# Shaping a nanobody against a bacterial response regulator

The target is a bacterial response regulator, or possibly one domain of it. The site poses a mixed chemical problem: aromatic and aliphatic side chains lie beside loops with charged residues and exposed backbone. A binder must cover the nonpolar surface without leaving nearby polar groups stranded. All structures and binding outcomes here come from computation, and none has been measured.

Target sequence: MKKILIVDDSVSIANAMRRALESLRYEVETLHESATFFDGRVTAFDPDLLILDINMPRFDGFYVLEMAKKINTCPRAKFLMCSTKIFEQDLNRARSLGADDFLIKPFNAAELTAKISALIGPP

Starting nanobody: QVQLVESGGGLVQAGGSLRLSCAASGSLFGILQMGWYRQAPGKQRELVAAIYSSGSIAYADSVKGRFTISRDNAKNTVYLQMNSLKPGDTAVYYCNLVKATEHHPDAYWGQGTQVTVSS

Numbering runs sequentially along each chain, not by an antibody scheme. In the starting model, the binder's CDR1 residue L32 rests on target F38, and CDR2 meets target D39, G40 and T43. CDR3 covers target F38, F59, Y63, M67 and I71, while the framework reaches target I71 and N72. Each step changes the binder and is compared with the best design so far.

## Step 1: L32W + H104K + A107T

L32W + H104K + A107T is predicted to be strongly deleterious. The original side chains rest on target F38, Y63 and M67, respectively, and the variant has no reliable docked structure. Added bulk or charge may disturb this nonpolar patch, but no single change can be blamed.

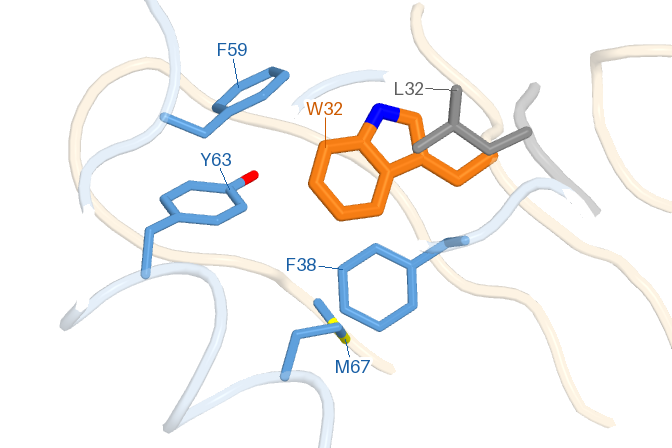
L32W near target F38, F59, Y63 and M67, with the old side chain gray, the new one orange and target residues blue. The close-ups each come from a single predicted structure, whose polar contacts are dashed; the text counts only contacts that most of the models share.

## Step 2: L32F + V98T + D106Y

L32F + V98T + D106Y is far inferior by the score, and its placement is uncertain. Binder L32 lies against target F38, and D106 grazes target M67. V98T puts a hydroxyl where valine covers target M67 and I71, one possible cost among the three changes.

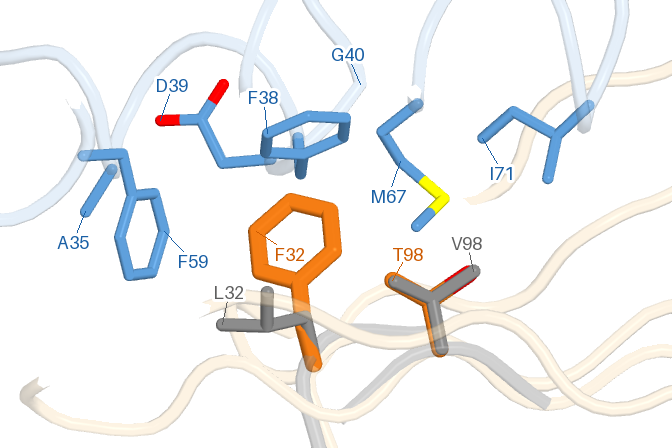
L32F and V98T overlaid on the earlier pose, near target F38, M67 and I71.

## Step 3: N96R

N96R alone is computed to be highly unfavorable. The asparagine, at the base of CDR3, only brushes target I71, yet with arginine no credible complex emerges. A long, charged side chain may fit poorly beside this hydrophobic residue.

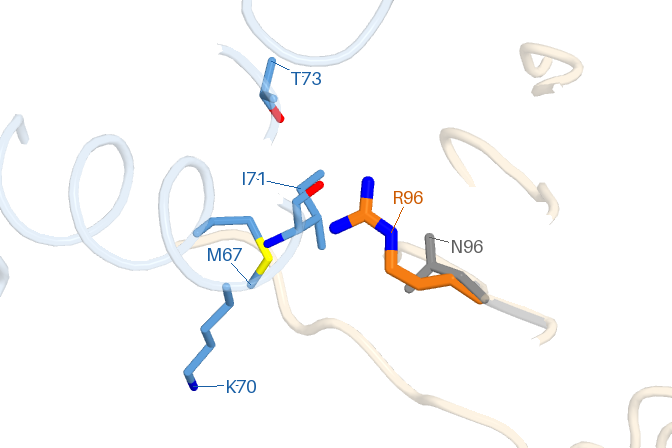
N96R overlaid on the earlier pose, near target M67, K70 and I71.

## Step 4: L32F + Y52L + S56V

The prediction for L32F + Y52L + S56V is very harmful, with no dependable binding mode. Besides altering the contact with target F38, it removes the ring lying over target D39 and G40 and the hydroxyls that bond to target T43 and the D39 backbone. The effects cannot be separated.

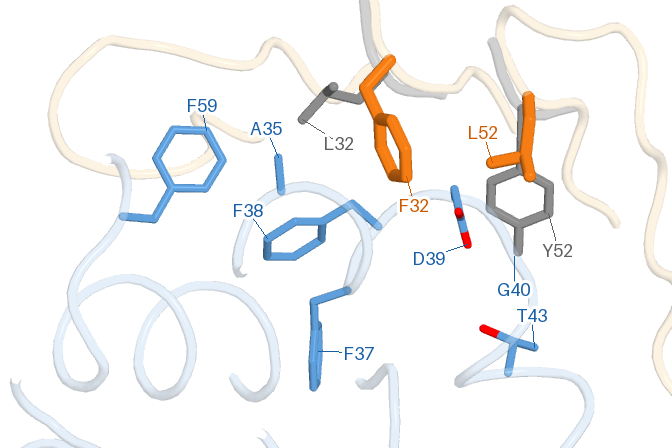
Y52L and L32F overlaid on the earlier pose, near target F38, D39, G40 and T43.

## Step 5: T101L

T101L is predicted to be beneficial and is carried forward. In CDR3, threonine skims target F59, while leucine skims both F59 and R58. Such light contacts hardly explain the gain; leucine may suit the nonpolar surroundings or favor a useful loop shape.

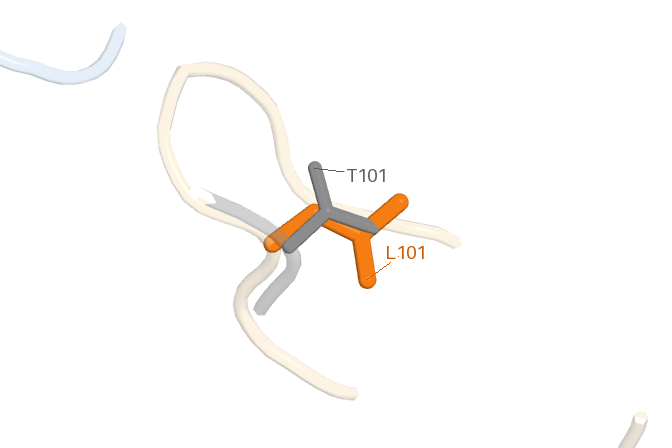
T101L, with no target residue close enough to be drawn.

## Step 6: Y52F + A58S + D106V

Y52F + A58S + D106V is superior by the score, and all three changes are kept. Binder F52 still covers target D39 and G40, and packs against T43 in place of tyrosine's hydrogen bond. Binder positions 58 and 106 remain marginal to target T43 and M67, respectively.

Elsewhere, binder S56 loses its bond to target D39, while the backbones of binder L101 and E102 gain hydrogen bonds to target R58. A better seated CDR3 may account for the gain, which belongs to the group.

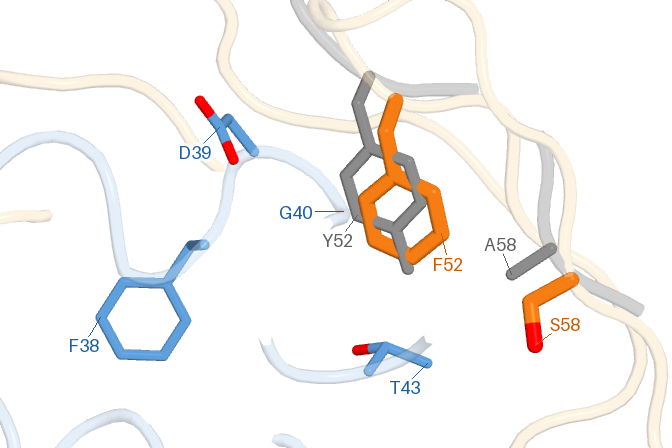
Y52F and A58S beside target F38, D39, G40 and T43.

## Step 7: S54N + E102R + V106A

S54N + E102R + V106A is computed to be favorable and becomes the best design so far. Binder N54 retains serine's hydrogen bonds to the target D39 backbone and adds packing on D39 and G40. Binder R102 keeps its bond to target R58 despite the charge reversal, understandably, since the bond uses its backbone. Binder A106 still just grazes target M67. The added packing may help, but it is not tested alone.

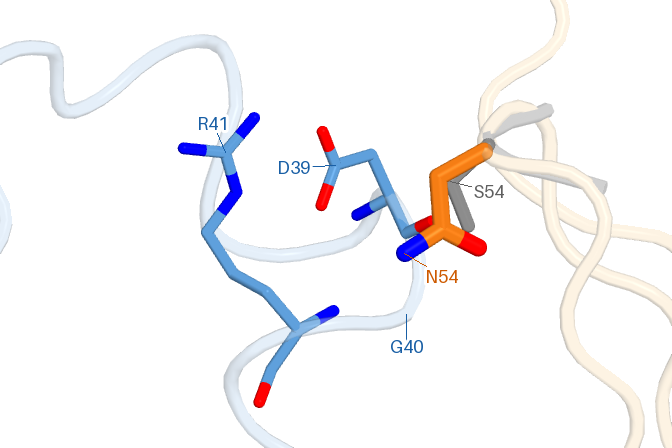
S54N beside target D39, G40 and R41.

## Step 8: Q33L

Q33L is inferior by the score. At this CDR1 position, glutamine and leucine both make only glancing contact with target F38 and I71, so the contacts leave the loss unexplained.

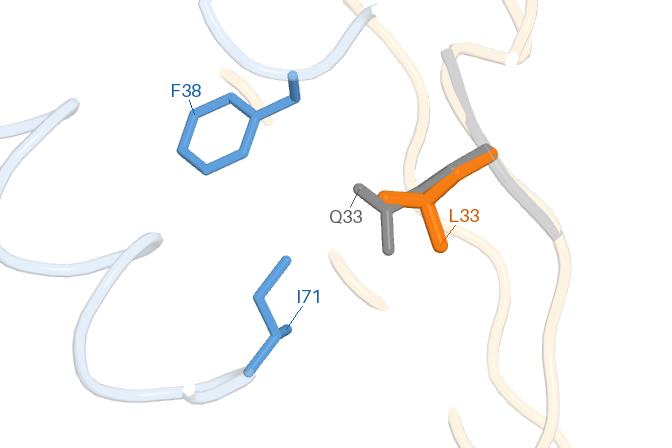
Q33L beside target F38 and I71.

## Step 9: L32V + F52Y + V98Y

L32V + F52Y + V98Y is predicted to be severely deleterious and cannot be docked with confidence. It shortens the side chain on target F38, restores a hydroxyl near target T43, and puts a large ring where valine meets target I71. A gap or crowding could be responsible.

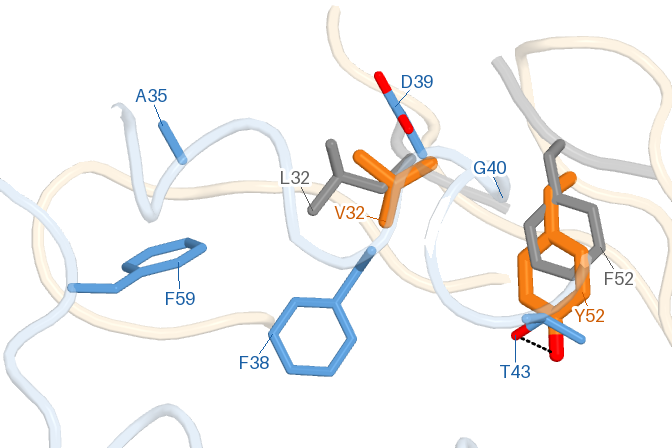
F52Y and L32V overlaid on the earlier pose, near target F38, D39, G40 and T43.

## Step 10: L32F + F52W + N96L

By the score, L32F + F52W + N96L is greatly inferior. Each new side chain touches more: F32 adds target A35 and F59, W52 adds target F38, and L96 settles on target I71. However, binder N54 loses its backbone-to-backbone bond with target D39 and its packing on D39 and G40. The larger rings may displace CDR2, so more contact need not mean a better fit.

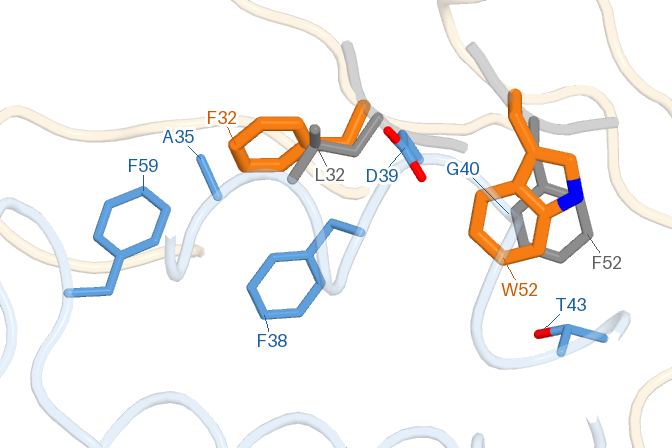
F52W and L32F beside target A35, F38, D39, G40, T43 and F59.

## Step 11: L32F + L101F + A107H

L32F + L101F + A107H is computed to be very unfavorable, and no convincing arrangement is found. Rings replace aliphatic side chains at target F38, beside target R58 and against target M67. Crowding is plausible, though its location is unknown.

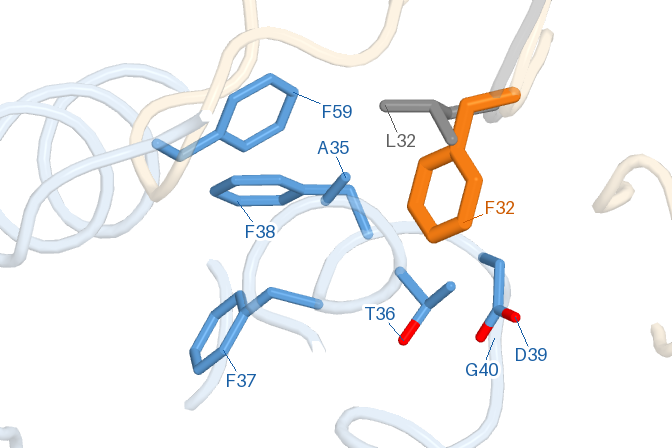
L32F overlaid on the earlier pose, near target A35, F38 and F59.

## Step 12: V98A + R102K + H104N

V98A + R102K + H104N is predicted to be very harmful, leaving the docking unresolved. Lysine could in principle keep the backbone bond to target R58. The other changes shrink the side chains covering target I71 and Y63, which may leave too little packing.

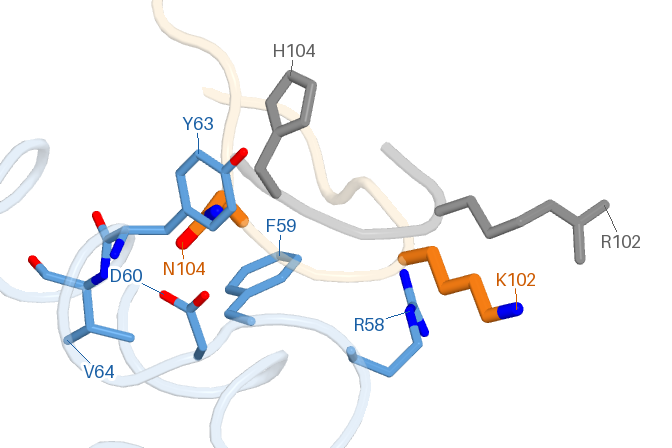
H104N and R102K overlaid on the earlier pose, near target R58, F59 and Y63.

## Step 13: F52Y + S56G + S58K

F52Y + S56G + S58K is predicted to be neutral and is not adopted. Tyrosine covers target D39, G40 and T43 as phenylalanine does. Binder G56 gives up a faint touch on target G40, K58 packs on target T43, and L32 gains target D39. Binder N54 loses its side-chain bond to the D39 backbone. These shifts may offset one another, and either ring appears acceptable at position 52.

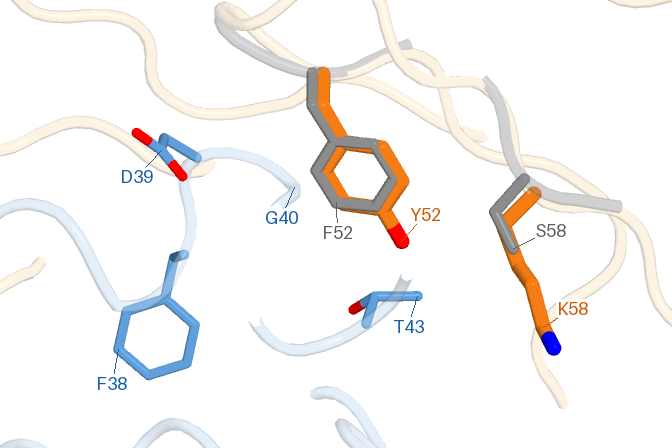
F52Y and S58K beside target F38, D39, G40 and T43.

## Step 14: S53R + H103E + A107W

S53R + H103E + A107W scores as far inferior and yields no trustworthy complex. Binder S53 lightly touches target D39, and H103 skirts target R58, F59 and Y63. The new charges look complementary on paper, but they arrive with a tryptophan that may not fit where alanine meets target M67.

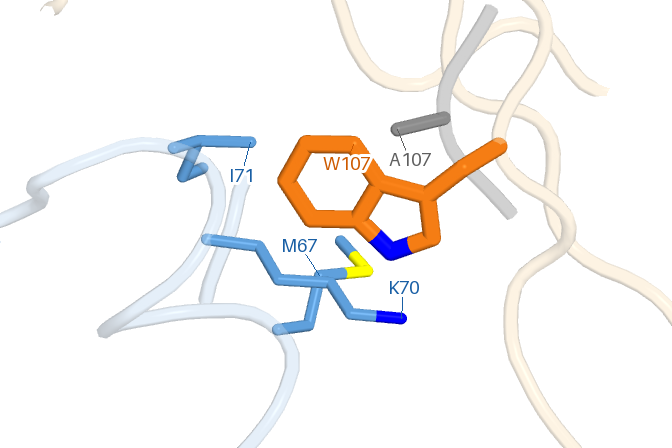
A107W beside target M67, K70 and I71.

## Step 15: S53D

On its own, S53D is predicted to be strongly deleterious, with no settled pose. Serine's contact with target D39 is slight. Aspartate might repel that residue, but the arginine variant also fares badly, so a need for a small, neutral residue is the broader inference.

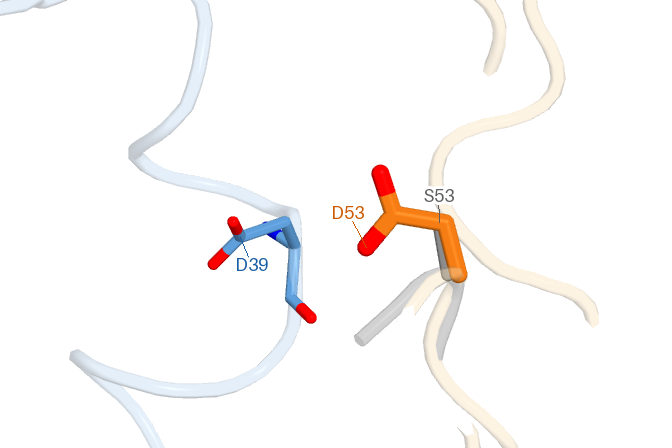
S53D overlaid on the earlier pose, near target D39.

## Step 16: H104P

H104P is computed to be highly unfavorable. Proline keeps histidine's packing on target Y63 and adds F59, but binder L101 and R102 both lose their backbone bonds to target R58. Proline's constrained backbone probably reshapes CDR3 at a cost the added packing cannot repay.

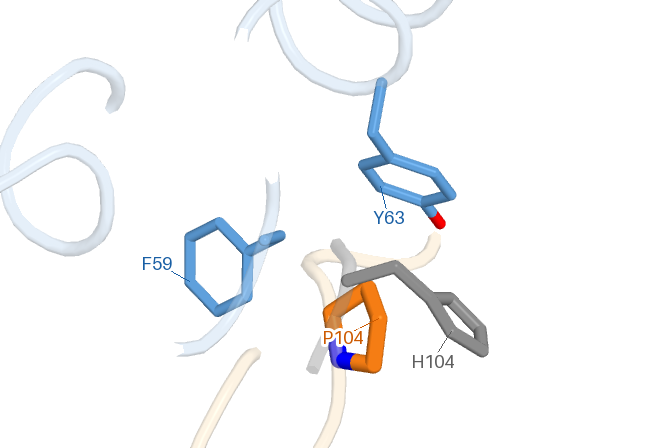
H104P beside target F59 and Y63.

## Step 17: N54I

N54I is predicted to be harmless, though no better, and is not kept. Isoleucine loses the side-chain bond to target D39 but preserves the backbone-to-backbone bond and extends the packing on D39 and G40 to target R41. Binder L32 also gains contact with target D39. Packing apparently can stand in for the amide.

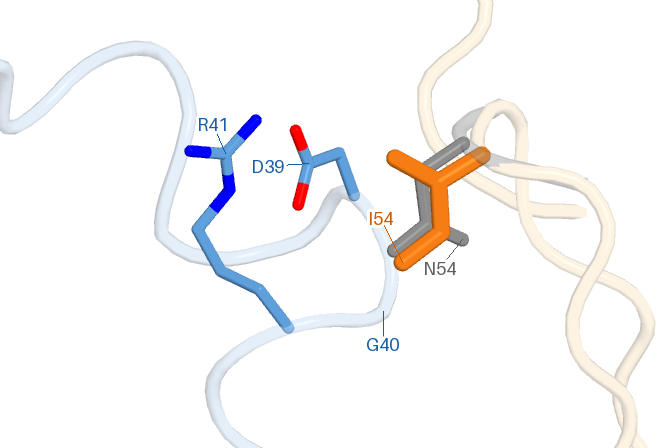
N54I beside target D39, G40 and R41.

## Step 18: S53P

S53P is far inferior by the score. Proline loses serine's light touch on target D39, binder N54 loses its hydrogen bonds to that residue, and F52 leaves target T43. Taken with the other variants here, this suggests that serine supports the CDR2 shape that positions its neighbors.

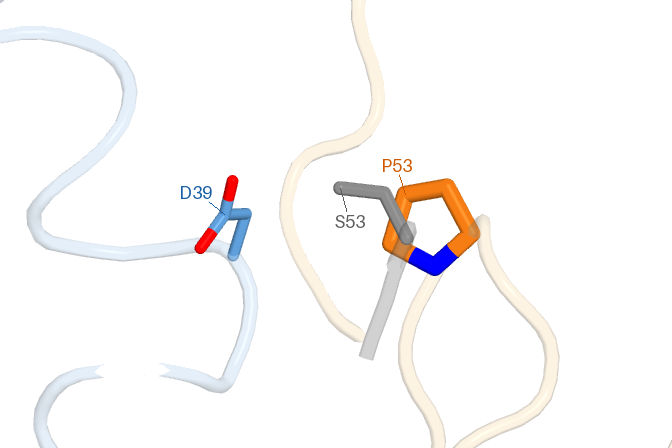
S53P beside target D39.

## What this target wants from a binder

The best design overall comes from step 7 and differs from the start by Y52F + S54N + A58S + T101L + E102R + D106A. It is far superior to the start by the score, and its modelled interface is confident.

Final nanobody: QVQLVESGGGLVQAGGSLRLSCAASGSLFGILQMGWYRQAPGKQRELVAAIFSNGSISYADSVKGRFTISRDNAKNTVYLQMNSLKPGDTAVYYCNLVKALRHHPAAYWGQGTQVTVSS

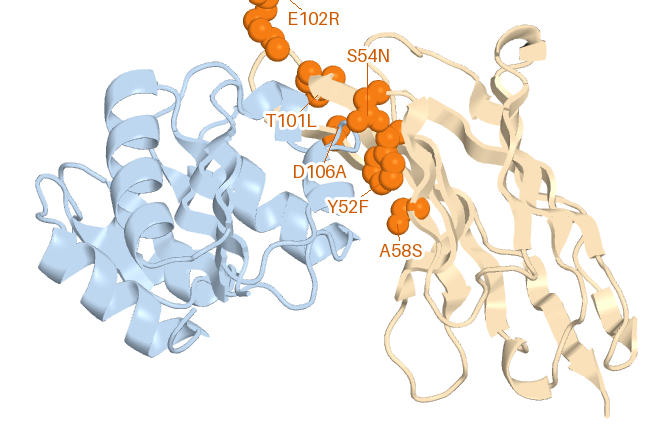
The whole final complex, with the target pale blue, the binder pale orange and side chains that differ from the start as orange spheres.

The predictions favor modestly sized side chains on the hydrophobic patch: binder L32 on target F38, V98 on I71, A100 on F59, H104 on Y63, A107 on M67, and P105 across F38, F59 and M67. Framework Y37 packs on target I71 and bonds to its backbone. Every variant altering binder 32, 98 or 107 fares much worse, though always alongside other changes.

At the polar edges, the predictions favor preserving backbone hydrogen bonds, from binder 54 to target D39 and from binder 101 and 102 to target R58. Suitable side chains are phenylalanine or tyrosine at 52, serine at 53, asparagine or isoleucine at 54, and leucine at 101.

The clearest changes to avoid, each predicted to be harmful alone, are N96R, S53D, S53P, H104P and, less severely, Q33L. Extra packing is disfavored when it comes at the expense of those backbone bonds.